Our target is a nucleotide modification associated domain-containing protein from an Acidobacteriota bacterium.

Target sequence: MSVTREKLYSLHNETCKQSLELMKSKNQDYASADDPYRNFRMFGRLGILVRMSDKLARLRTFDERKMLNVSDESIKDTVQDLINYSILYLGYE

Starting antibody Fv, numbered sequentially along each chain: VH: EVQLVQSGAEVKKPGSSVKVSCKASGGTADYYVISWVRQAPGQGLEWMGGYLNNHDVANYAQKFQGRVTITADESTSTAYMELSSLRSEDTAVYYCARRDLYFILDSDDSGKDTEYWGQGTLVTVSS VL: DIQMTQSPSSLSASVGDRVTITCRASQSISSYLNWYQQKPGKAPKLLIYDASSLQSGVPSRFSGSGSGTDFTLTISSLQPEDFATYYCQQTYSGEYTFGQGTKLEIK

Backbone model:
């Protein structure tokens, strides 16, 4: 399947928008916690990398086993988490 | 619902090593940290280090760096703390603690932080 | 290394009193502070996490406040089972250091 340059830009914009909305929704659900870096302080960015590595391994499993009863929604959630962890990595002080 | 059972009390000579075990039963959290905390007689709590399960990642207090090693055997749900080059000042009760973690922005995570403590292990270092 | 200093080192109080224990960090730790209770011969018990969040199963007479460098644990109406030693712990970074403790005794 070919993807035009414009279709890829649209996918990029829509995916980033959805990832941001997911981040906002999750922060609202945990309003009393108010810090997205909670539970990363002991190991810092290495802890974030551990989570990213686990998400990547999950995507690999989806592709290797294609016949599993795994929804497109689960794959999308995994990619969105990986995007948001990448932002956490960049923003970690 | 998670229970942490530590190995029994030990008497050690200066210069030797001790390895304390902490076995977990119950609990199914995917992410947790095992911490080791000690308390000398009549003294306060002292954090020694922490270990992230299944990822062979540990962080140690600088005071113990080079003398402490925290490991785990995930097949037996058992964590270990080994302290080498023992001195009389190392006489203390050694606690393991487990904190089950959740991550706010993770789509799969809807749990809550819970914390469990072992019963403590007295290590006495005397000549 | 972040040093945690508790005040007072000890205090005496009567059942029903309002008790306040403070903890000061040597640098800002945002809200990354826990409070623990420990009774003789027992493991510590987590009371408050992230400065003000009450741990599940802990009575509502316990509360925490503060951010930055100055933190407070409050017991609004002291009960007989509250006589213990209390510790703060920073969880901001690196070594998760404890304060030296505050012993709360019956008057």
């Amino acid at each position: 399947m070919s993807v035009t340059r414009e279709k890829l830009y649209s996918l990029h914009n829509e995916t980033c928008k959805q990832s941001l909305e997911l981040m906002k929704s999750k922060n609202q659900d945990y309003a009393s916690a108010d810090d997205p870096y909670r539970n990363f302080r002991m190991f810092g960015r290495l802890g974030i990398l551990v989570r990213m590595s686990d998400k990547l391994a999950r995507l690999r499993t989806f592709d290797e086993r294609k016949m599993l009863n795994v929804s497109d929604e689960s794959i999308k959630d995994t990619v969105q988490d990986l995007i948001n962890y990448s932002i956490l990595y960049l923003g970690y002080e | 619902e998670v229970q942490l059972v530590q190995s029994g009390a030990e008497v050690k000579k200066p210069g030797s090593s001790v390895k304390v075990s902490c076995k977990a039963s119950g609990g199914t959290a995917d992410y947790y940290v095992i911490s080791w905390v000690r308390q000398a007689p009549g003294q306060g709590l002292e954090w020694m280090g922490g270990y992230l399960n299944n990822h062979d990642v540990a962080n140690y207090a600088q005071k113990f760096q080079g003398r402490v090693t925290i490991t785990a055997d995930e097949s037996t749900s058992t964590a270990y703390m080994e302290l080498s080059s023992l001195r009389s000042e190392d006489t203390a009760v050694y606690y393991c603690a487990r904190r089950d973690l959740y991550f706010i922005l993770d789509s799969d995570d809807s749990g809550k932080d819970t914390e469990y403590w072992g019963q403590g292990t007295l290590v006495t270092v005397s000549s | 290394d972040i040093q945690m200093t508790q005040s007072p080192s000890s205090l005496s109080a009567s059942v029903g009193d309002r008790v306040t224990i403070t903890c000061r960090a040597s640098q800002s730790i945002s809200s990354y502070l826990n409070w623990y209770q420990q009774k003789p011969g027992k493991a510590p018990k987590l009371l408050i996490y992230d400065a003000s969040s009450l741990q599940s199963g802990v009575p509502s007479r316990f509360s925490g406040s503060g951010s930055g460098t100055d933190f407070t644990l409050t017991i609004s109406s002291l009960q007989p089972e509250d006589f213990a030693t209390y510790y703060c712990q920073q969880t901001y970074s690196g070594e998760y250091t404890f304060g030296q403790g505050t012993k709360l005794e019956i008057k």

Every structure here, and every verdict on whether binding rises, falls or holds, is computed rather than measured.

## Round 1: heavy Y102V/D109S

We begin in CDR-H3 with heavy Y102V/D109S, a probable improvement. Valine keeps what tyrosine had: packing against target Y30 and a backbone hydrogen bond to target N39. Heavy 109 only grazes the target, before and after. Light Y96 picks up contact with target R41, but little else explains the gain. We carry both substitutions forward.

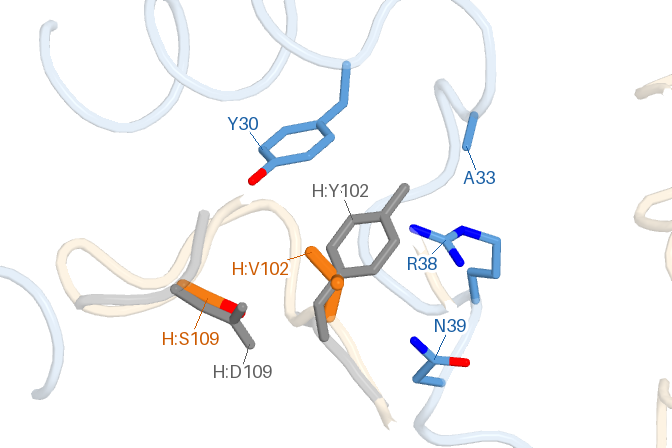
Heavy Y102V/D109S near target Y30, R38 and N39, with old side chains in gray, new ones in orange and target residues in blue. The close-ups each come from a single predicted structure, whose polar contacts are dashed; some don't hold up in repeat predictions, and the text doesn't count them.

## Round 2: heavy G111E, light Y92K

After heavy G111E and light Y92K, the interface is plausibly less stable than in the best design so far. Light Y92, in CDR-L3, lay against target R41 and hydrogen-bonded to it through the backbone. Lysine hardly reaches that arginine, and may be repelled by it. The glutamate finds no steady partner, and heavy D113 loses its hydrogen bond to target N39. We keep neither substitution.

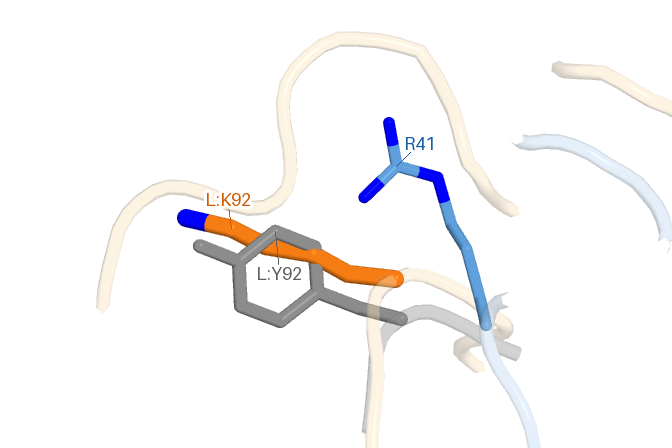
Light Y92K beside target R41.

## Round 3: heavy F103H/D106P, light Y92F

Following heavy F103H/D106P with light Y92F, predicted binding is sharply reduced. The model cannot place this variant reliably, so we only know the old contacts. Heavy F103 rested on target N39, F40 and R51, while heavy D106 formed salt bridges with target R51 and K55. Proline removes that charge and constrains the backbone, a possible cause, though we cannot separate the three substitutions. All are dropped.

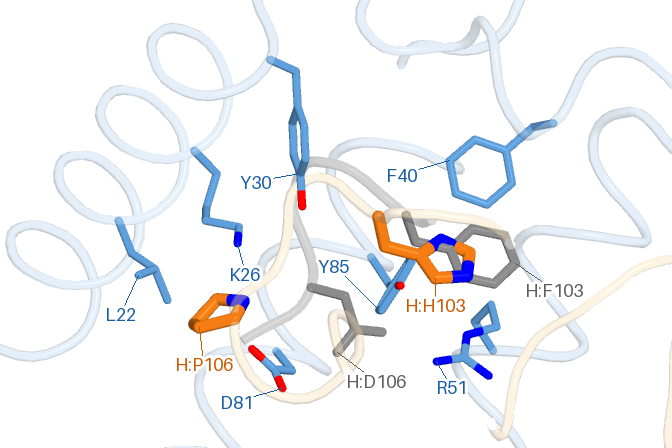
Heavy F103H/D106P among target K26, F40, R51 and Y85.

## Round 4: heavy I104F/G111V

The heavy I104F/G111V variant is predicted to bind about as well as the best design so far. Isoleucine touched target Y30 and D35; the larger phenylalanine spreads across target M23, N27, Y30, P36 and L88. Meanwhile heavy D106 loses its bonds to target K26 and K55, so gains and losses may cancel. The valine makes no lasting contact, and we stay with the round 1 design.

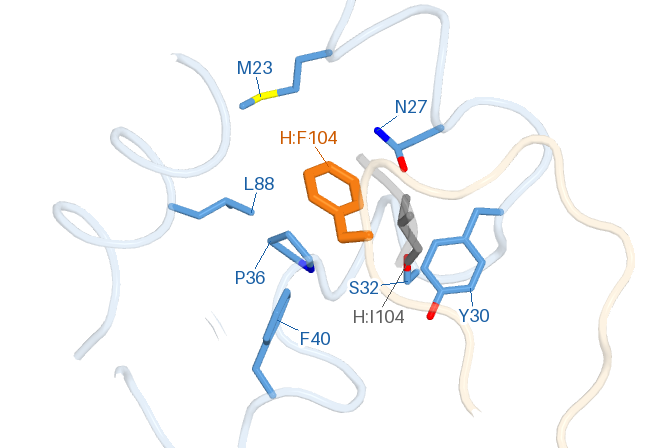
Heavy I104F near target M23, N27, Y30, P36 and L88.

## Round 5: heavy L52K/L105V, light Y92F

Next comes heavy L52K/L105V with light Y92F, a probable impairment. In CDR-H2, lysine still lies on target F43 and V50, but brings a charge to a greasy patch. Heavy V105 keeps target M23 and L88, trading P36 for N84 and Y85. Light F92 loses the backbone hydrogen bond to target R41, and light Y32 and Y96 stop packing on that arginine. Any of these could contribute, and we move on without them.

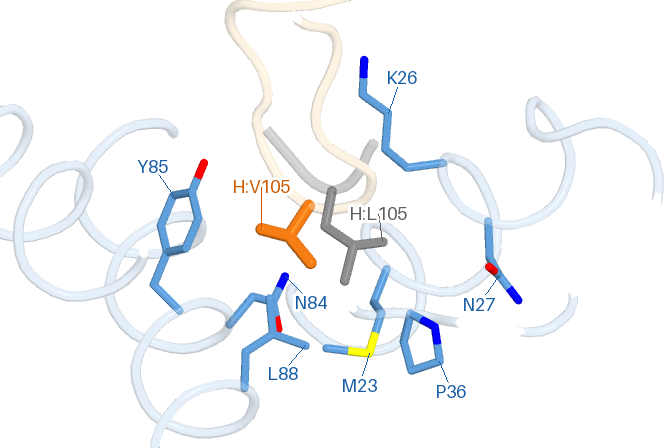
Heavy L105V near target M23, P36, N84, Y85 and L88.

## Round 6: heavy I104N/L105D

With heavy I104N/L105D, the interface is plausibly as stable as before. Two hydrophobic side chains turn polar, yet asparagine stays on target Y30 and aspartate on target M23 and L88. Both hydrogen-bond to target N27, and the asparagine also to target R38. Those bonds may compensate for lost hydrophobic surface. The best design so far stands.

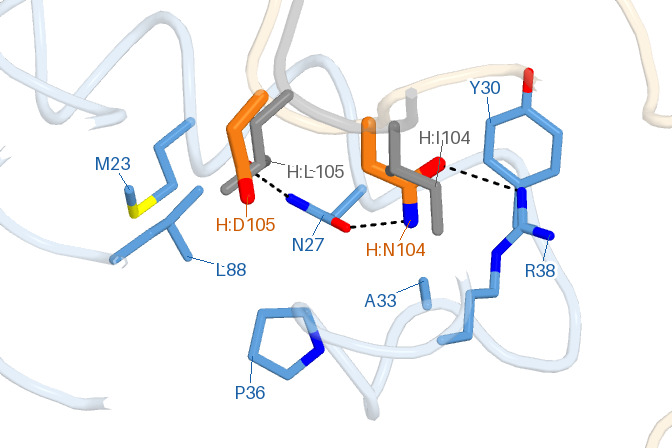
Heavy I104N/L105D near target M23, N27, Y30, R38 and L88.

## Round 7: heavy D106F, light Y92V

Following heavy D106F and light Y92V, modelled binding falls steeply. Phenylalanine settles against target D81, N84, Y85 and L88, but gives up the aspartate's salt bridges to target R51 and K55 and its hydrogen bonds to target K26 and Y85. Heavy D108 also loses its salt bridge to target R58, and light V92 lets go of target R41. Packing seems a poor substitute for this charged network, although the valine may share the blame. Both are dropped.

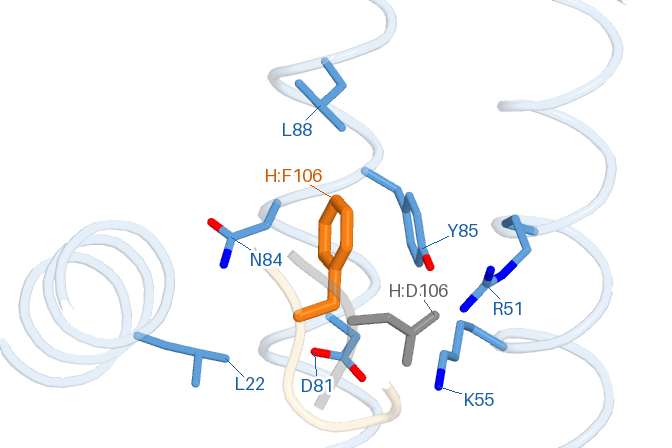
Heavy D106F among target R51, K55, D81, Y85 and L88.

## Round 8: light G94T/Y96F

The light G94T/Y96F variant is predicted to bind more strongly than the best design so far. In CDR-L3, glycine barely brushed target M42, and threonine now packs against it. Phenylalanine stays on target R41 and M42, while losing tyrosine's hydrogen bond to the M42 backbone. A snugger fit around the methionine may outweigh that bond. We keep both.

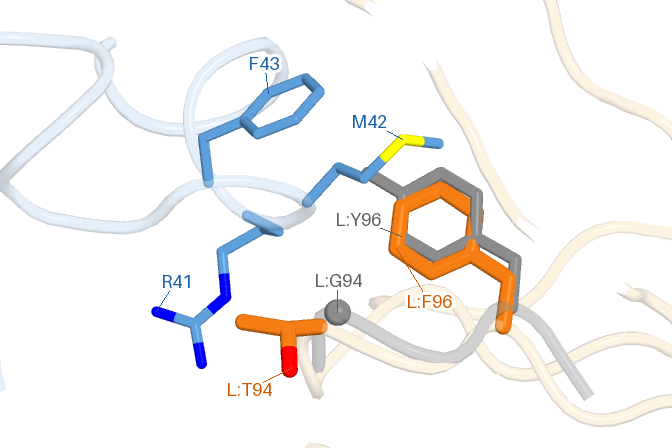
Light G94T/Y96F beside target R41, M42 and F43.

## Round 9: heavy G111W/D113T

Heavy G111W/D113T is a probable setback. Heavy D113 made a salt bridge with target R38 and a hydrogen bond to target N39; threonine manages only a hydrogen bond to the arginine. Tryptophan, for all its size, just skims target Y30, and heavy I104 slips off target D35 and P36. The lost charge pair is a likely contributor. We remain with the round 8 design.

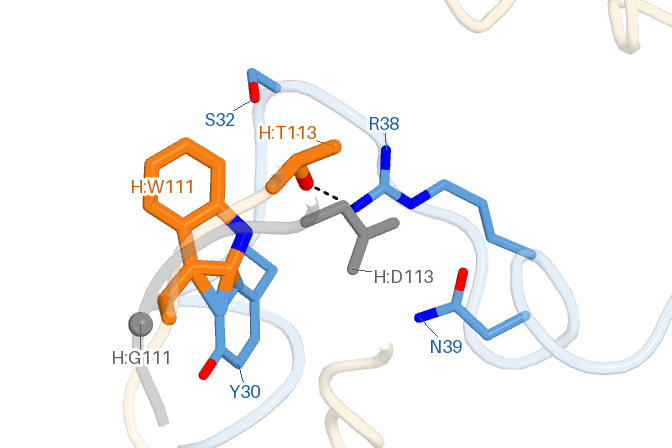
Heavy G111W/D113T near target Y30, R38 and N39.

## Round 10: heavy Y31N/L101Q/S107Q

After heavy Y31N/L101Q/S107Q, the interface is plausibly more stable. In CDR-H1, asparagine keeps a hydrogen bond to target R51 but gives up tyrosine's packing and its bond to target D54. Heavy Q101 adds a hydrogen bond to the backbone of target N39. Heavy Q107 retains serine's bonds to target D81, reaches target L22, and bonds to target Q80 and the D77 backbone. Glutamine's length and amide seem to suit these polar sites, though none of the three is tested alone. All are carried forward.

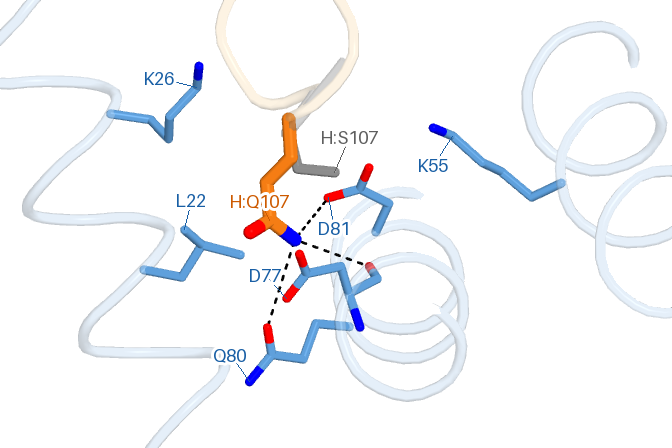
Heavy S107Q near target L22, D77, Q80 and D81.

## Round 11: light Y92L/T94V

Following light Y92L/T94V, predicted binding is reduced. Valine sits on target M42 just as threonine did, but leucine loses the tyrosine's packing and backbone hydrogen bond with target R41. An aromatic ring can lie flat against arginine, which may be what leucine lacks, though the phenylalanine variants suggest a ring is no guarantee. We keep neither.

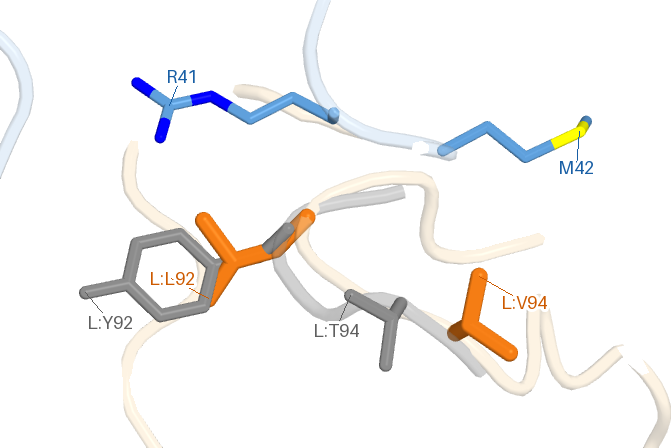
Light Y92L/T94V beside target R41 and M42.

## Round 12: heavy L52F/G111L

Set against the best design so far, heavy L52F/G111L is predicted to be a much weaker binder. Phenylalanine meets the same target F43 and V50 as leucine did, and heavy L111 gains packing on target Y30. Elsewhere, heavy D106 and D113 lose their hydrogen bonds to target K26 and N39. Added bulk may disturb CDR-H3, but the contacts do not fully explain so large a drop. Both are discarded.

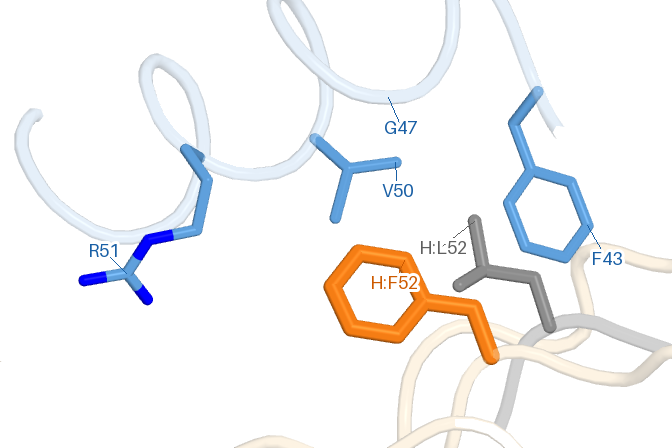
Heavy L52F near target F43, V50 and R51.

## Round 13: heavy S110T/G111T

Heavy S110T/G111T is a probable impairment. The old residues only grazed target Y30, and neither threonine finds a steady contact. Heavy D113 again loses its hydrogen bond to target N39, so the cost may be indirect, through the shape of the loop. The round 10 design stays.

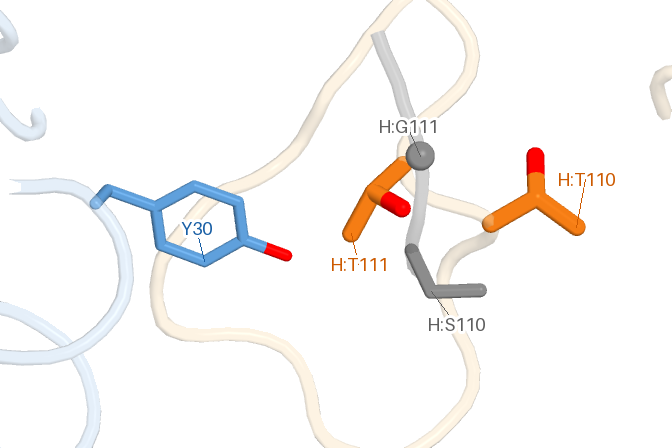
Heavy S110T/G111T near target Y30.

## Round 14: heavy V102R/Q107S

With heavy V102R/Q107S, the interface is plausibly less stable. Arginine adds a hydrogen bond to target Y30, but puts positive charge close to target R38. Going back to serine keeps the bonds to target D81 and forfeits target L22, D77 and Q80. That fits a useful role for glutamine, though repulsion could also explain the result. We take neither.

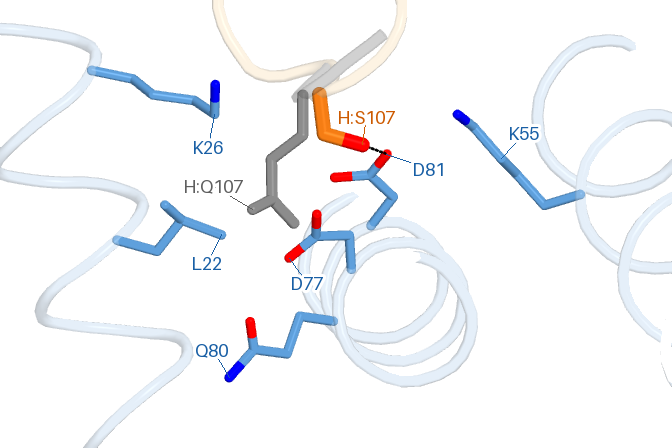
Heavy Q107S near target L22, D77, Q80 and D81.

## Round 15: heavy Y51H/N59E

Following heavy Y51H/N59E in CDR-H2, modelled binding is reduced. Heavy 51 hardly meets target F43 either way. Glutamate still rests on that phenylalanine, but loses asparagine's hydrogen bond to the backbone of target M42, perhaps because a carboxylate cannot donate one. Both are set aside.

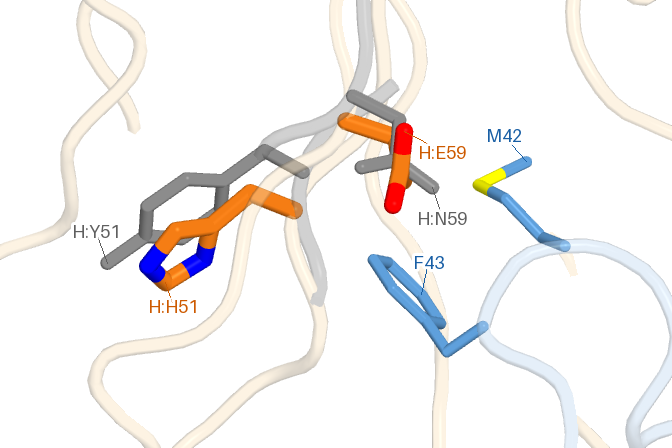
Heavy Y51H/N59E beside target M42 and F43.

## Round 16: heavy V33W/H55Y

The heavy V33W/H55Y variant is predicted to bind far more weakly than the best design so far. Tryptophan adds target F43 to valine's contact with M42, and tyrosine gains hydrogen bonds to target R51 and D54. But their neighbours pay: heavy W47 loses target M42, heavy L52 loses target V50, and heavy V57 shifts from target F43 to V50. The larger rings may crowd a patch that already fits, and we keep neither.

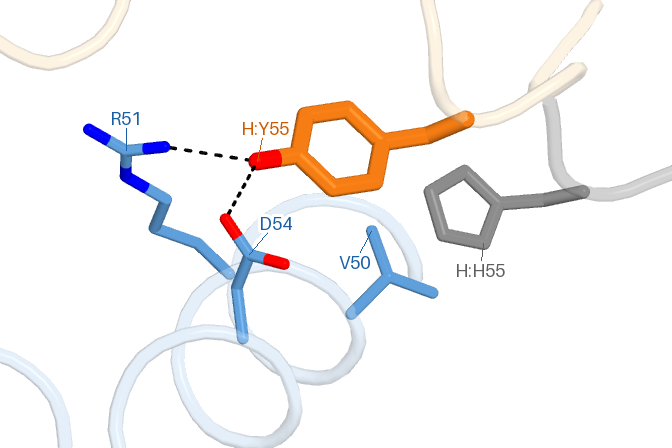
Heavy H55Y near target V50, R51 and D54.

## What this target wants

The best design overall comes from round 10, and carries heavy Y31N/L101Q/Y102V/S107Q/D109S and light G94T/Y96F. It is predicted to bind far better than the start, with moderate confidence in the modelled interface.

Final sequence: VH: EVQLVQSGAEVKKPGSSVKVSCKASGGTADNYVISWVRQAPGQGLEWMGGYLNNHDVANYAQKFQGRVTITADESTSTAYMELSSLRSEDTAVYYCARRDQVFILDQDSSGKDTEYWGQGTLVTVSS VL: DIQMTQSPSSLSASVGDRVTITCRASQSISSYLNWYQQKPGKAPKLLIYDASSLQSGVPSRFSGSGSGTDFTLTISSLQPEDFATYYCQQTYSTEFTFGQGTKLEIK

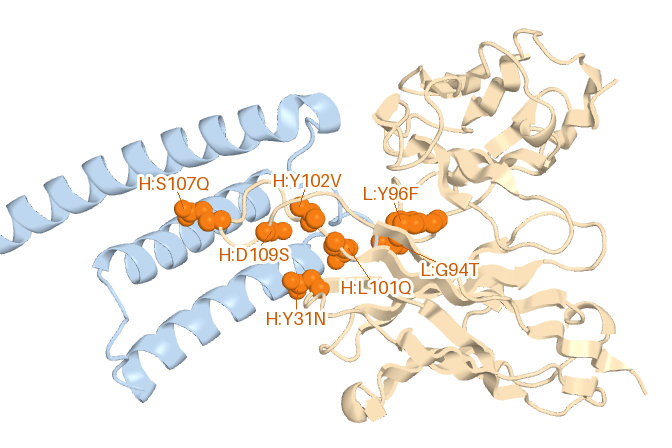
The final complex, with the target in pale blue, the binder in pale orange and side chains that differ from the start as orange spheres.

So what do the predictions favor, remembering that every substitution was tested in company? In CDR-H3, they favor acids facing the target's basic residues: heavy D106 at target R51 and K55, heavy D108 at target K55 and R58, and heavy D113 at target R38. They favor glutamines at heavy 101 and 107, bonding to target N39 and the D77, Q80 and D81 patch. Heavy V102 and F103 supply packing, while heavy 104 and 105 can tolerate polar residues that find hydrogen bonds.

Around target M42, F43 and V50, they favor modest side chains at heavy V33, L52 and H55, a hydrogen-bond donor at heavy N59, and close packing from light T94 and F96. Against target R41, they favor keeping light Y92, since every variant replacing it scores a predicted loss.

Finally, the predictions argue against positive charge beside target R38 or R41, bigger rings on the hydrophobic patch, and replacing heavy G111, which never accompanies a gain. Above all, they discourage new contacts that come at the expense of the existing salt bridges and hydrogen bonds.